The target is an EthD domain-containing protein from Sordariomycetes fungi. Its site is a largely helical surface, with contributions from strands and a loop, and the binder is a 120-residue nanobody.

Target sequence: MTYSVLIFTYRKPGTTPEQFRAHYESSHVPLIKEIVGKHFPLSHTRRYIHRTVGKAEGTERNAKSPASVLMGTQADFEYDALAELTFPDVGAFQTFFSIAQQPKNAARIAADEEKFLDRSKTSAVIVGETLVATK

Starting nanobody: EVQVVESGGGLVQPGGSLRLSCAASGFTDSLKYLPMGWYRQAPGNQHERVAIILNNGFTDYPDSVKGRFTISRDNAKNTGYLQMNSLKSEDTAVYYCAATHNLFGYPDYWGQGTQVTVSS

Backbone model:
């Protein structure tokens, strides 16, 4: 049974959605891969909220970068990205976590996060079950 | 802002036990929203992480203390704990509680530290 974690991230104040995505892709994910090596998850998927240039009501942080909301409010989608990290099992996640939390590694990760994240808003949660229906 | 204050340090003989406490105070948020860790520093050394606990109770320890130290938290009291058993002279250090906005335990808020001395 695979073990997955979701990570919700918010762009650093004063940056654009494009700057956030560019840094996440070009710097942050490669840094994680460098630090953990072969213990990198089976997949590290980033899903970026689609945003346009415009004016939005009901959100201060995204007043100039509204989400393309199909149903709900701008407040429901204040995060910029949802990442999913999938591991073969909980032990694999624990090994990944143990390496990343070593003080020198954690400091490097935090320093990079400070360049593109609103770290006070980052949150993470364990996925209970992943079930797939296909056509 | 978030303040954390350690207590429970002291002098103990090898093989003994101590329980350290970490009280969070002074803020609208509580310790239950942030990962918490315990660090120690002996003279001439950098800080060494000895325990981390996440909101869901997930924990991790370096090999040097695994099986001897146990981190826990009481979110209702905004208090974290470090139970230290089978203490060795090598465990002598100032112990710091820290809270972090980083899943991997890079500390953003430090306490003042509490001295633990293991000596016969």
């Amino acid at each position: 049974m695979t073990y997955s974690v979701l990570i919700f991230t918010y762009r650093k104040p004063g940056t654009t959605p494009e700057q956030f995505r560019a840094h996440y892709e070009s710097s942050h994910v490669p840094l994680i891969k460098e630090i953990v090596g072969k213990h990198f998850p089976l997949s590290h998927t980033r899903r970026y909220i689609h945003r346009t240039v415009g004016k939005a009501e009901g959100t201060e942080r995204n007043a100039k970068s509204p989400a393309s909301v199909l149903m709900g409010t701008q407040a429901d989608f204040e995060y910029d990205a949802l990442a999913e990290l999938t591991f073969p099992d909980v032990g694999a996640f624990q090994t990944f976590f143990s390496i990343a939390q070593q003080p020198k590694n954690a400091a490097r990760i935090a320093a990079d996060e400070e360049k593109f994240l609103d770290r006070s808003k980052t949150s993470a949660v364990i996925v209970g079950e992943t079930l797939v229906a296909t056509k | 802002e978030v303040q954390v204050v350690e207590s429970g340090g002291g002098l103990v003989q090898p093989g003994g036990s101590l329980r350290l406490s970490c009280a969070a105070s002074g803020f609208t948020d509580s310790l239950k929203y942030l990962p918490m860790g315990w660090y120690r520093q002996a003279p001439g050394n950098q800080h060494e992480r000895v325990a981390i606990i996440l909101n869901n109770g997930f924990t991790d320890y370096p090999d040097s203390v695994k099986g001897r130290f146990t981190i826990s938290r009481d979110n209702a009291k905004n208090t974290g704990y470090l139970q230290m058993n089978s203490l060795k002279s090598e465990d002598t250090a100032v112990y710091y509680c820290a809270a972090t906005h980083n899943l991997f335990g890079y500390p953003d808020y430090w306490g003042q530290g509490t001295q633990v001395t293991v000596s016969s």

The site includes target F93, F96 and F97, the polar Q94, S98 and Q101, the small A106, A107 and A110, and R119 and S120. Numbering is sequential along each chain and follows no antibody scheme. Every structure and every effect on binding here is a computational prediction, and none is measured. Each candidate makes one replacement in the parent sequence, the best nanobody so far.

Judged against the parent sequence, F104W in CDR3 confers diminished predicted binding. Phenylalanine sits among target F96, F97, A100, Q101 and I109. Tryptophan reaches target I7 but leaves Q101, which also loses its hydrogen bond from binder D60. The larger ring may disturb the surrounding fit.

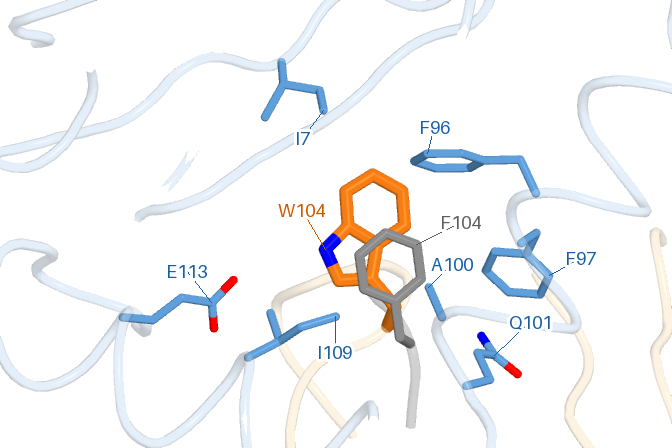
F104W near target F96, F97, Q101 and I109, with the old side chain gray, the new one orange and target residues blue. In every panel, a dashed line is a polar contact in that particular model; the description keeps to bonds found in a majority of the models.

H101Y in CDR3 probably leaves the binder holding less tightly, as modelled. Histidine rests against target R119 and S120. Tyrosine may be too long for that spot, but this candidate cannot be placed reliably, so its contacts are unknown.

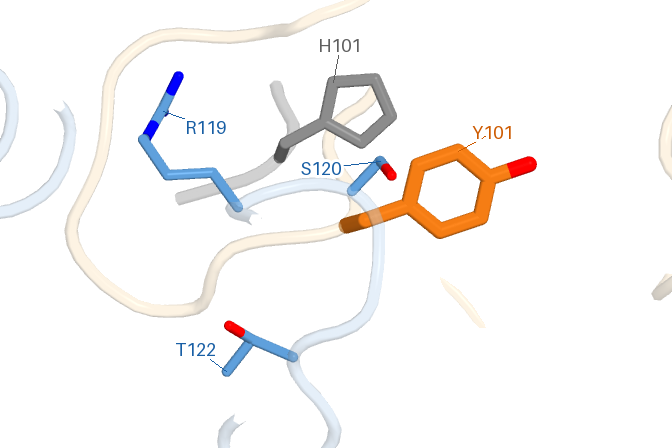
H101Y with target R119, S120 and T122.

D60E, placed in CDR2, shifts predicted binding very unfavorably. Aspartate hydrogen-bonds to target S98 and Q101, whereas glutamate yields no dependable complex. The charge is unchanged, which suggests that side-chain length matters.

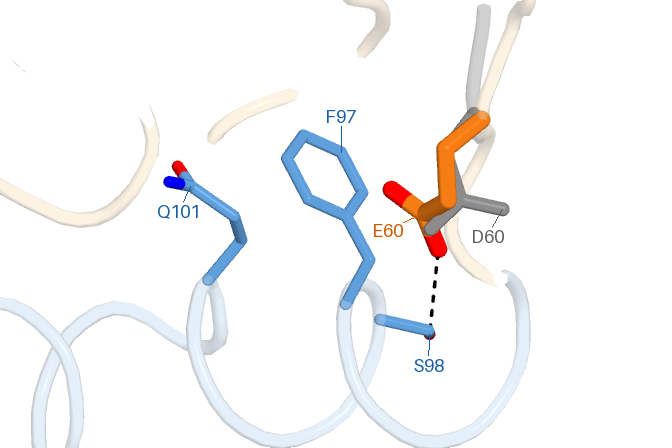
D60E with target F97, S98 and Q101.

The computed effect of T100S in CDR3 is strongly favorable. Threonine only grazes target R119, and serine has no steady target partner, although binder L103 now meets target A124. Removing a methyl group may let the loop settle, but the contacts hardly explain so large a gain. T100S is carried forward.

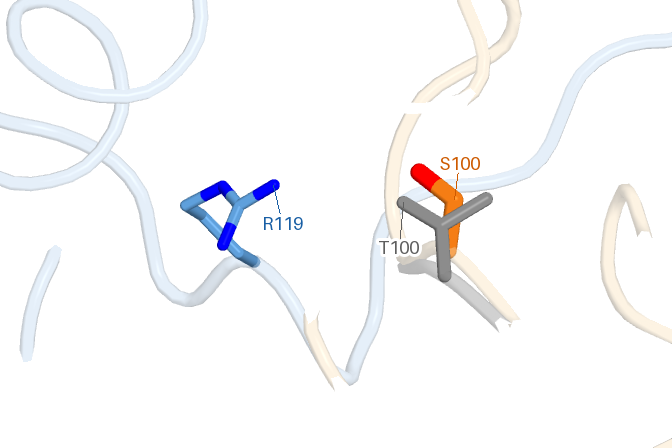
T100S beside target R119.

Y106E in CDR3 is predicted to render the binder far less sticky. Tyrosine lies across target A106, A107 and A110, a nonpolar patch that presumably offers little to a carboxylate. How the glutamate candidate would sit remains uncertain.

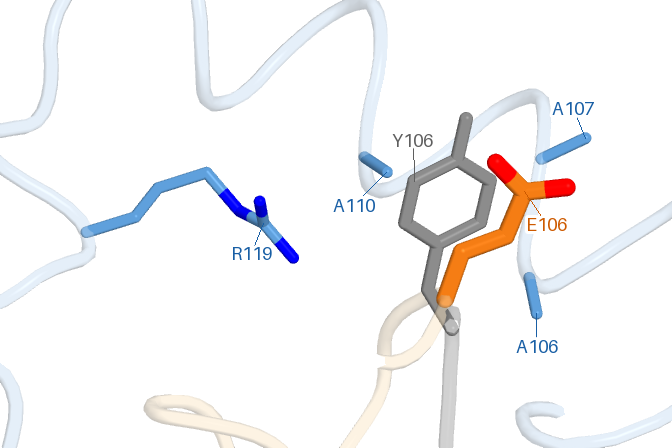
Y106E with target A106, A107, A110 and R119.

The model says N56A in CDR2 strengthens the interface. Both side chains merely brush target I126, so the benefit seems indirect. Binder R49 gains a hydrogen bond to the backbone of target Q101, binder I52 meets that same residue, and binder F58 reaches target V90, while binder L103 eases off target A124. N56A joins T100S in the parent sequence.

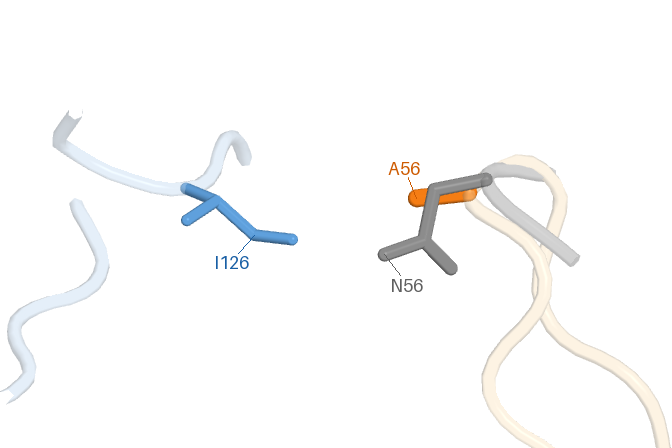
N56A beside target I126.

Judged against this updated parent sequence, Y106E confers greatly diminished predicted binding. This time the glutamate can be located: its backbone hydrogen-bonds to target R119, but the packing over the three target alanines is gone. Binder D60 also loses its hydrogen bond to target Q101. New backbone bonding apparently cannot repay these losses.

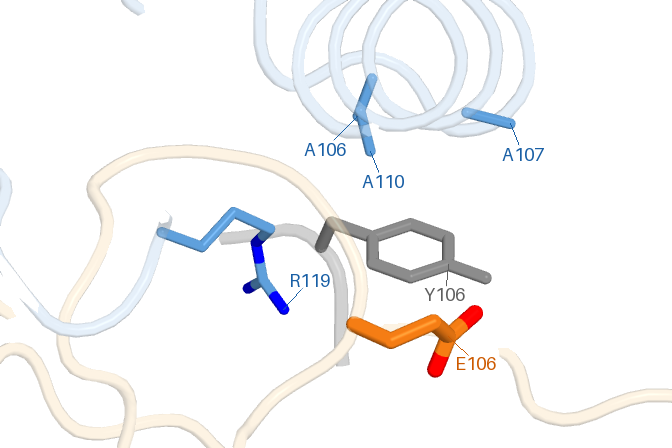
Y106E in the background containing N56A, with target A106, A107, A110 and R119.

D108W in CDR3 is expected to leave the binder holding far less tightly. Aspartate forms a salt bridge with target R119, which tryptophan cannot do. With no trustworthy arrangement for the candidate, lost charge and added bulk both remain possible causes.

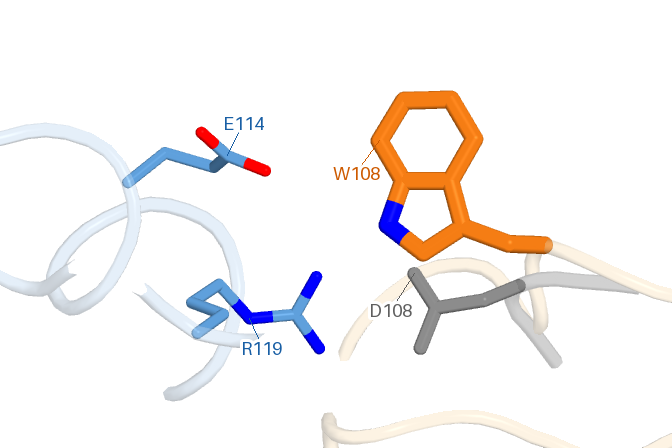
D108W laid onto the earlier design's pose, with target E114 and R119.

L103H, placed in CDR3, shifts computed binding sharply for the worse. Leucine lightly touches target F97 and A124, and the histidine candidate has no well-defined binding position. A polar ring may be unwelcome beside these nonpolar groups.

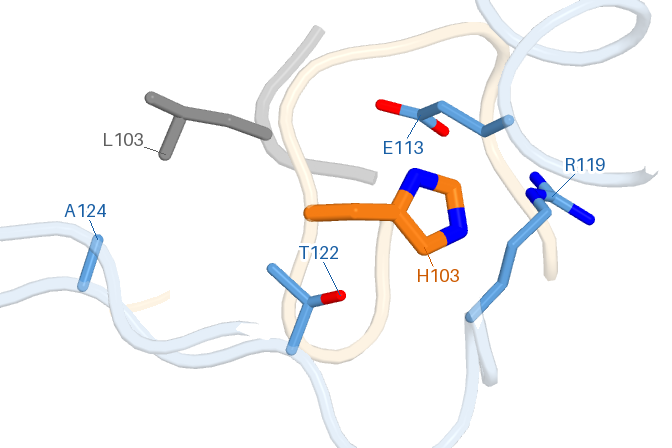
L103H with target E113, R119, T122 and A124.

The predicted effect of F58Y in CDR2 is detrimental. Phenylalanine nestles against target Y3, V90 and F93. Tyrosine keeps V90 and hydrogen-bonds to Y3 but gives up F93, and the backbone of binder T59 loses its bond to target Q94. Accommodating the hydroxyl seems to cost more than it returns.

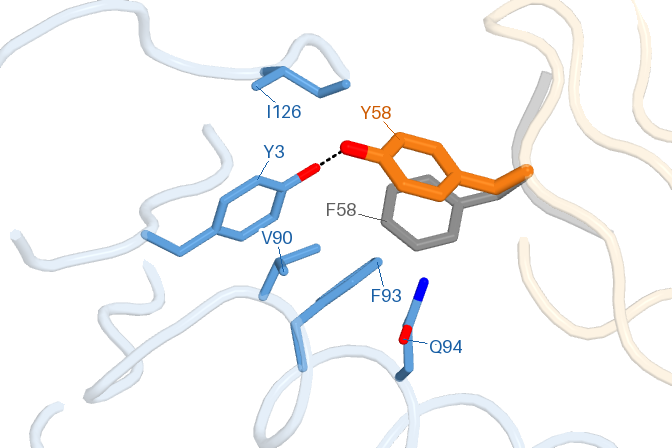
F58Y with target Y3, V90, F93 and Q94.

L31I in CDR1 renders the binder about as sticky as before in the model. Leucine just skims target S120, and isoleucine makes no consistent contact, as befits a peripheral position. The parent sequence keeps leucine.

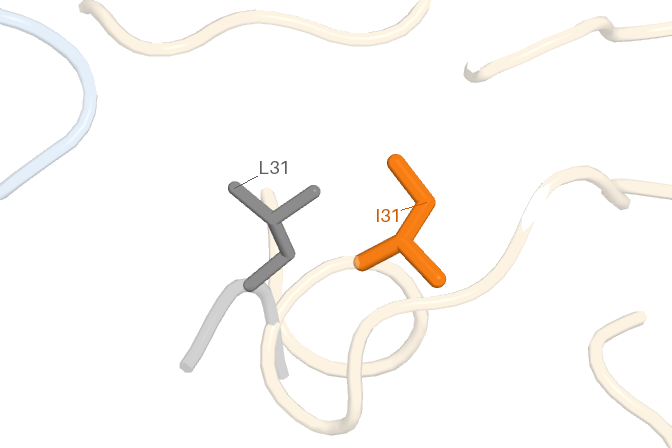
L31I with the old binder laid onto the new pose and no target residue close enough to draw.

The model says L54N in CDR2 weakens the interface. Leucine presses against target F97, which the polar asparagine scarcely reaches. Binder I52 also comes off that ring, and hydrogen bonds to target Q94 and Q101 are lost. Nonpolar cover here may support the neighboring contacts.

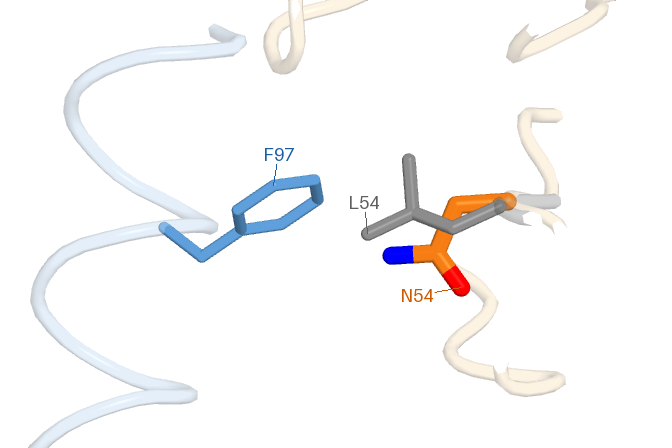
L54N beside target F97.

Compared with the parent sequence, Y106G confers diminished predicted binding. Glycine makes a backbone-to-backbone hydrogen bond with target A106 but has no side chain to cover the alanine patch. Some packing appears elsewhere, while binder R49 loses its bonds to target Q101. The penalty is milder than with glutamate, suggesting that losing the ring hurts and adding a negative charge hurts further.

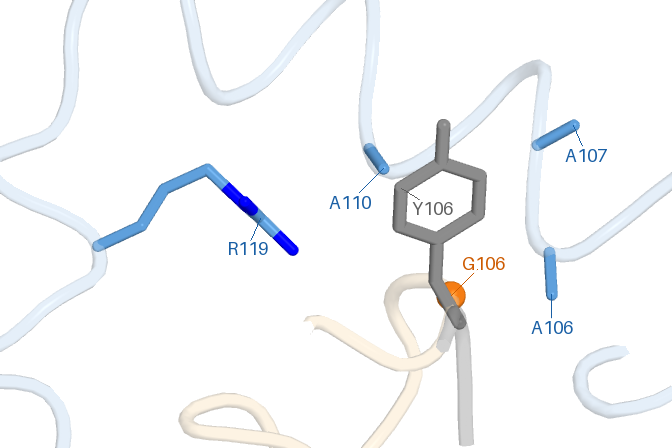
Y106G with target A106, A107, A110 and R119.

L54F probably leaves the binder holding much less tightly, by the model's estimate. Leucine fits against target F97, while phenylalanine gives no reliable complex to inspect. Taken with asparagine, this suggests that the position needs both nonpolar character and a suitable shape.

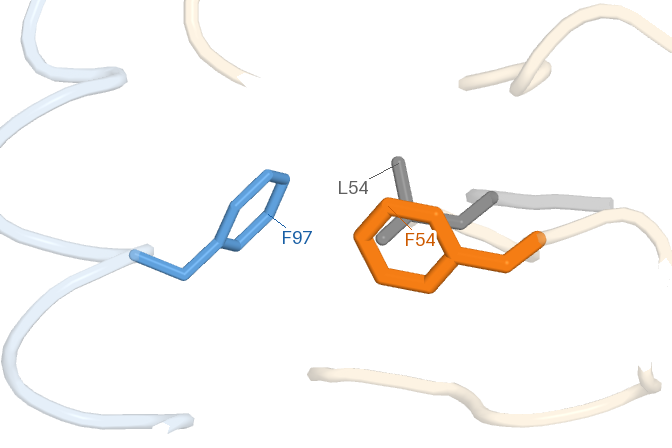
L54F beside target F97.

N102G, placed in CDR3, favorably shifts predicted binding. Asparagine makes only glancing contact with target A106, I109, A110, E113 and R119, and glycine retains just the touch on R119. Binder K32 gains a hydrogen bond to the backbone of target S120, although binder D108 now lies near the like-charged target E114. Glycine may relieve crowding or permit an easier turn. N102G is carried forward.

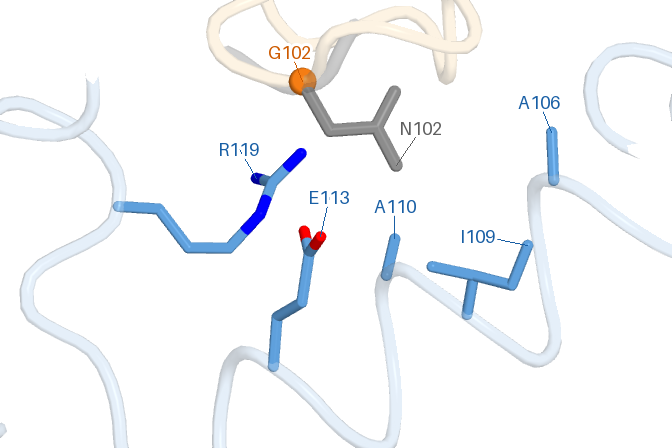
N102G with target A106, I109, A110, E113 and R119.

The computed effect of L103W is detrimental. Leucine lightly contacts target I7, F97 and A124, whereas tryptophan packs against V5, I7, F93 and A124. However, binder K32 loses its bond to target S120, and binder F58 moves from target Y3 toward Q94 and F97. Extra local packing may come at the expense of the overall fit.

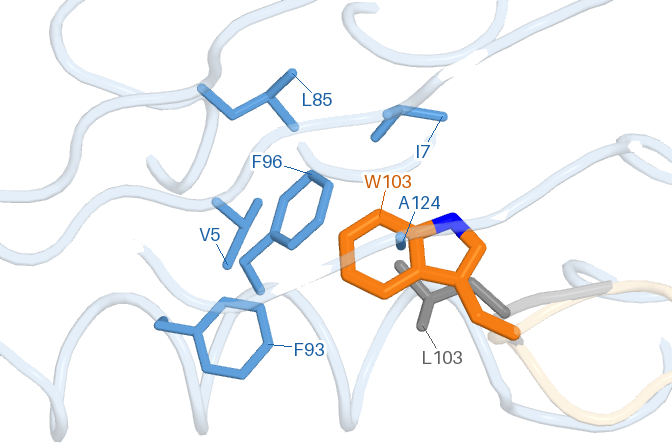
L103W with target V5, I7, F93 and A124.

S100E is predicted to render the binder far less sticky. Serine grazes target R119, and glutamate forms no salt bridge with it or any other steady contact. Binder K32 lets go of target S120, and binder Y106 of target A106. Since serine also outranks threonine, a small side chain may best preserve the loop's shape.

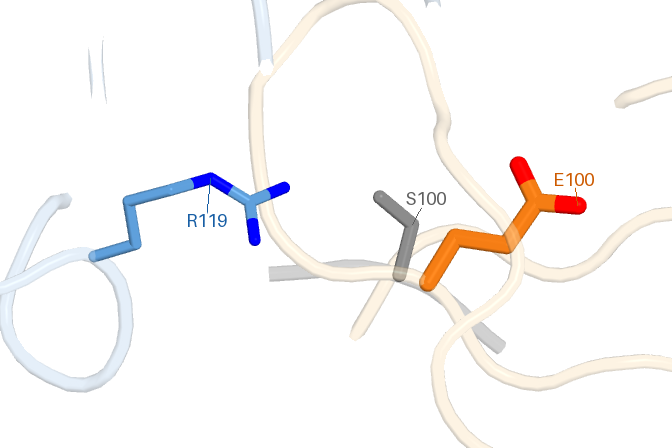
S100E beside target R119.

The model says F58Y, now in the parent sequence carrying N102G, weakens the interface. The ring trades target Y3 and V90 for Q94 and F97 while keeping F93, and binder K32 and T59 lose their hydrogen bonds to the target. Tyrosine sits differently in the two backgrounds, but both lose the bond from binder T59 to target Q94, a possible common cause.

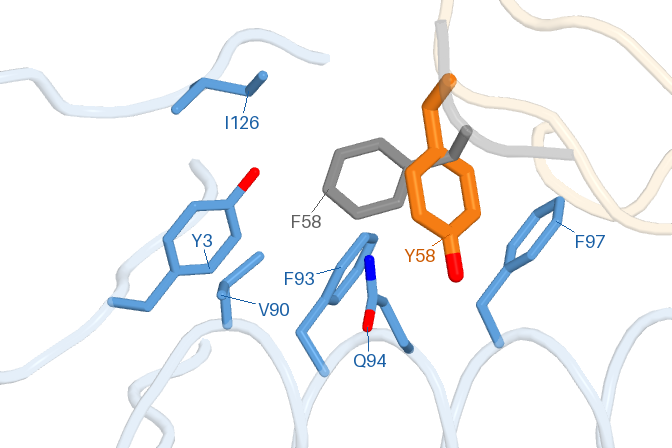
F58Y in the background containing N102G, with target Y3, V90, F93, Q94 and F97.

The best design overall carries N56A, T100S and N102G, and its predicted binding is far better than that of the start, with a confidently modelled interface.

Final sequence: EVQVVESGGGLVQPGGSLRLSCAASGFTDSLKYLPMGWYRQAPGNQHERVAIILNAGFTDYPDSVKGRFTISRDNAKNTGYLQMNSLKSEDTAVYYCAASHGLFGYPDYWGQGTQVTVSS

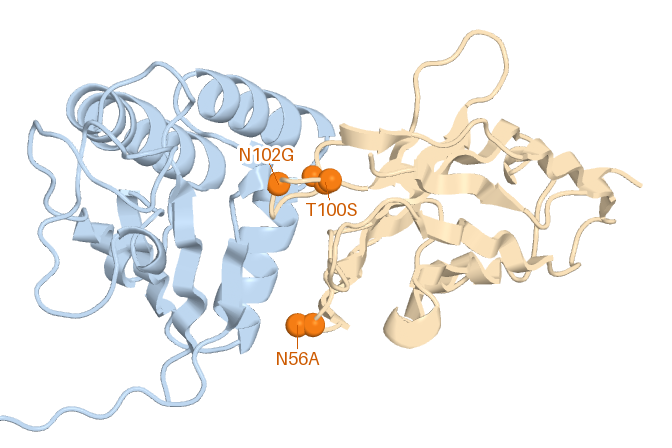
The whole final complex, with the target pale blue, the binder pale orange and the side chains that differ from the start as orange spheres.

For this target, the predictions favor closely sized nonpolar side chains at the center of the interface. Binder F104 sits among target F96, F97 and I109, binder I52 and L54 cover target F97, binder F58 meets target Y3, V90 and F93, and the ring of binder Y106 spans the target's alanine patch. Around them, a short aspartate at binder 60 bonds to target S98 and Q101, binder D108 pairs with target R119, and binder H101 rests on target R119 and S120. Binder K32, R49 and T59 add hydrogen bonds, though these positions are not varied here.

At binder 56, 100 and 102, where direct contact is slight, the predictions favor small residues: alanine, serine and glycine, respectively. They disfavor enlarging binder 54, 58, 60, 101, 103, 104 or 108, putting polar groups at 54 or 103, placing glutamate at 100 or 106, and removing the ring at 106.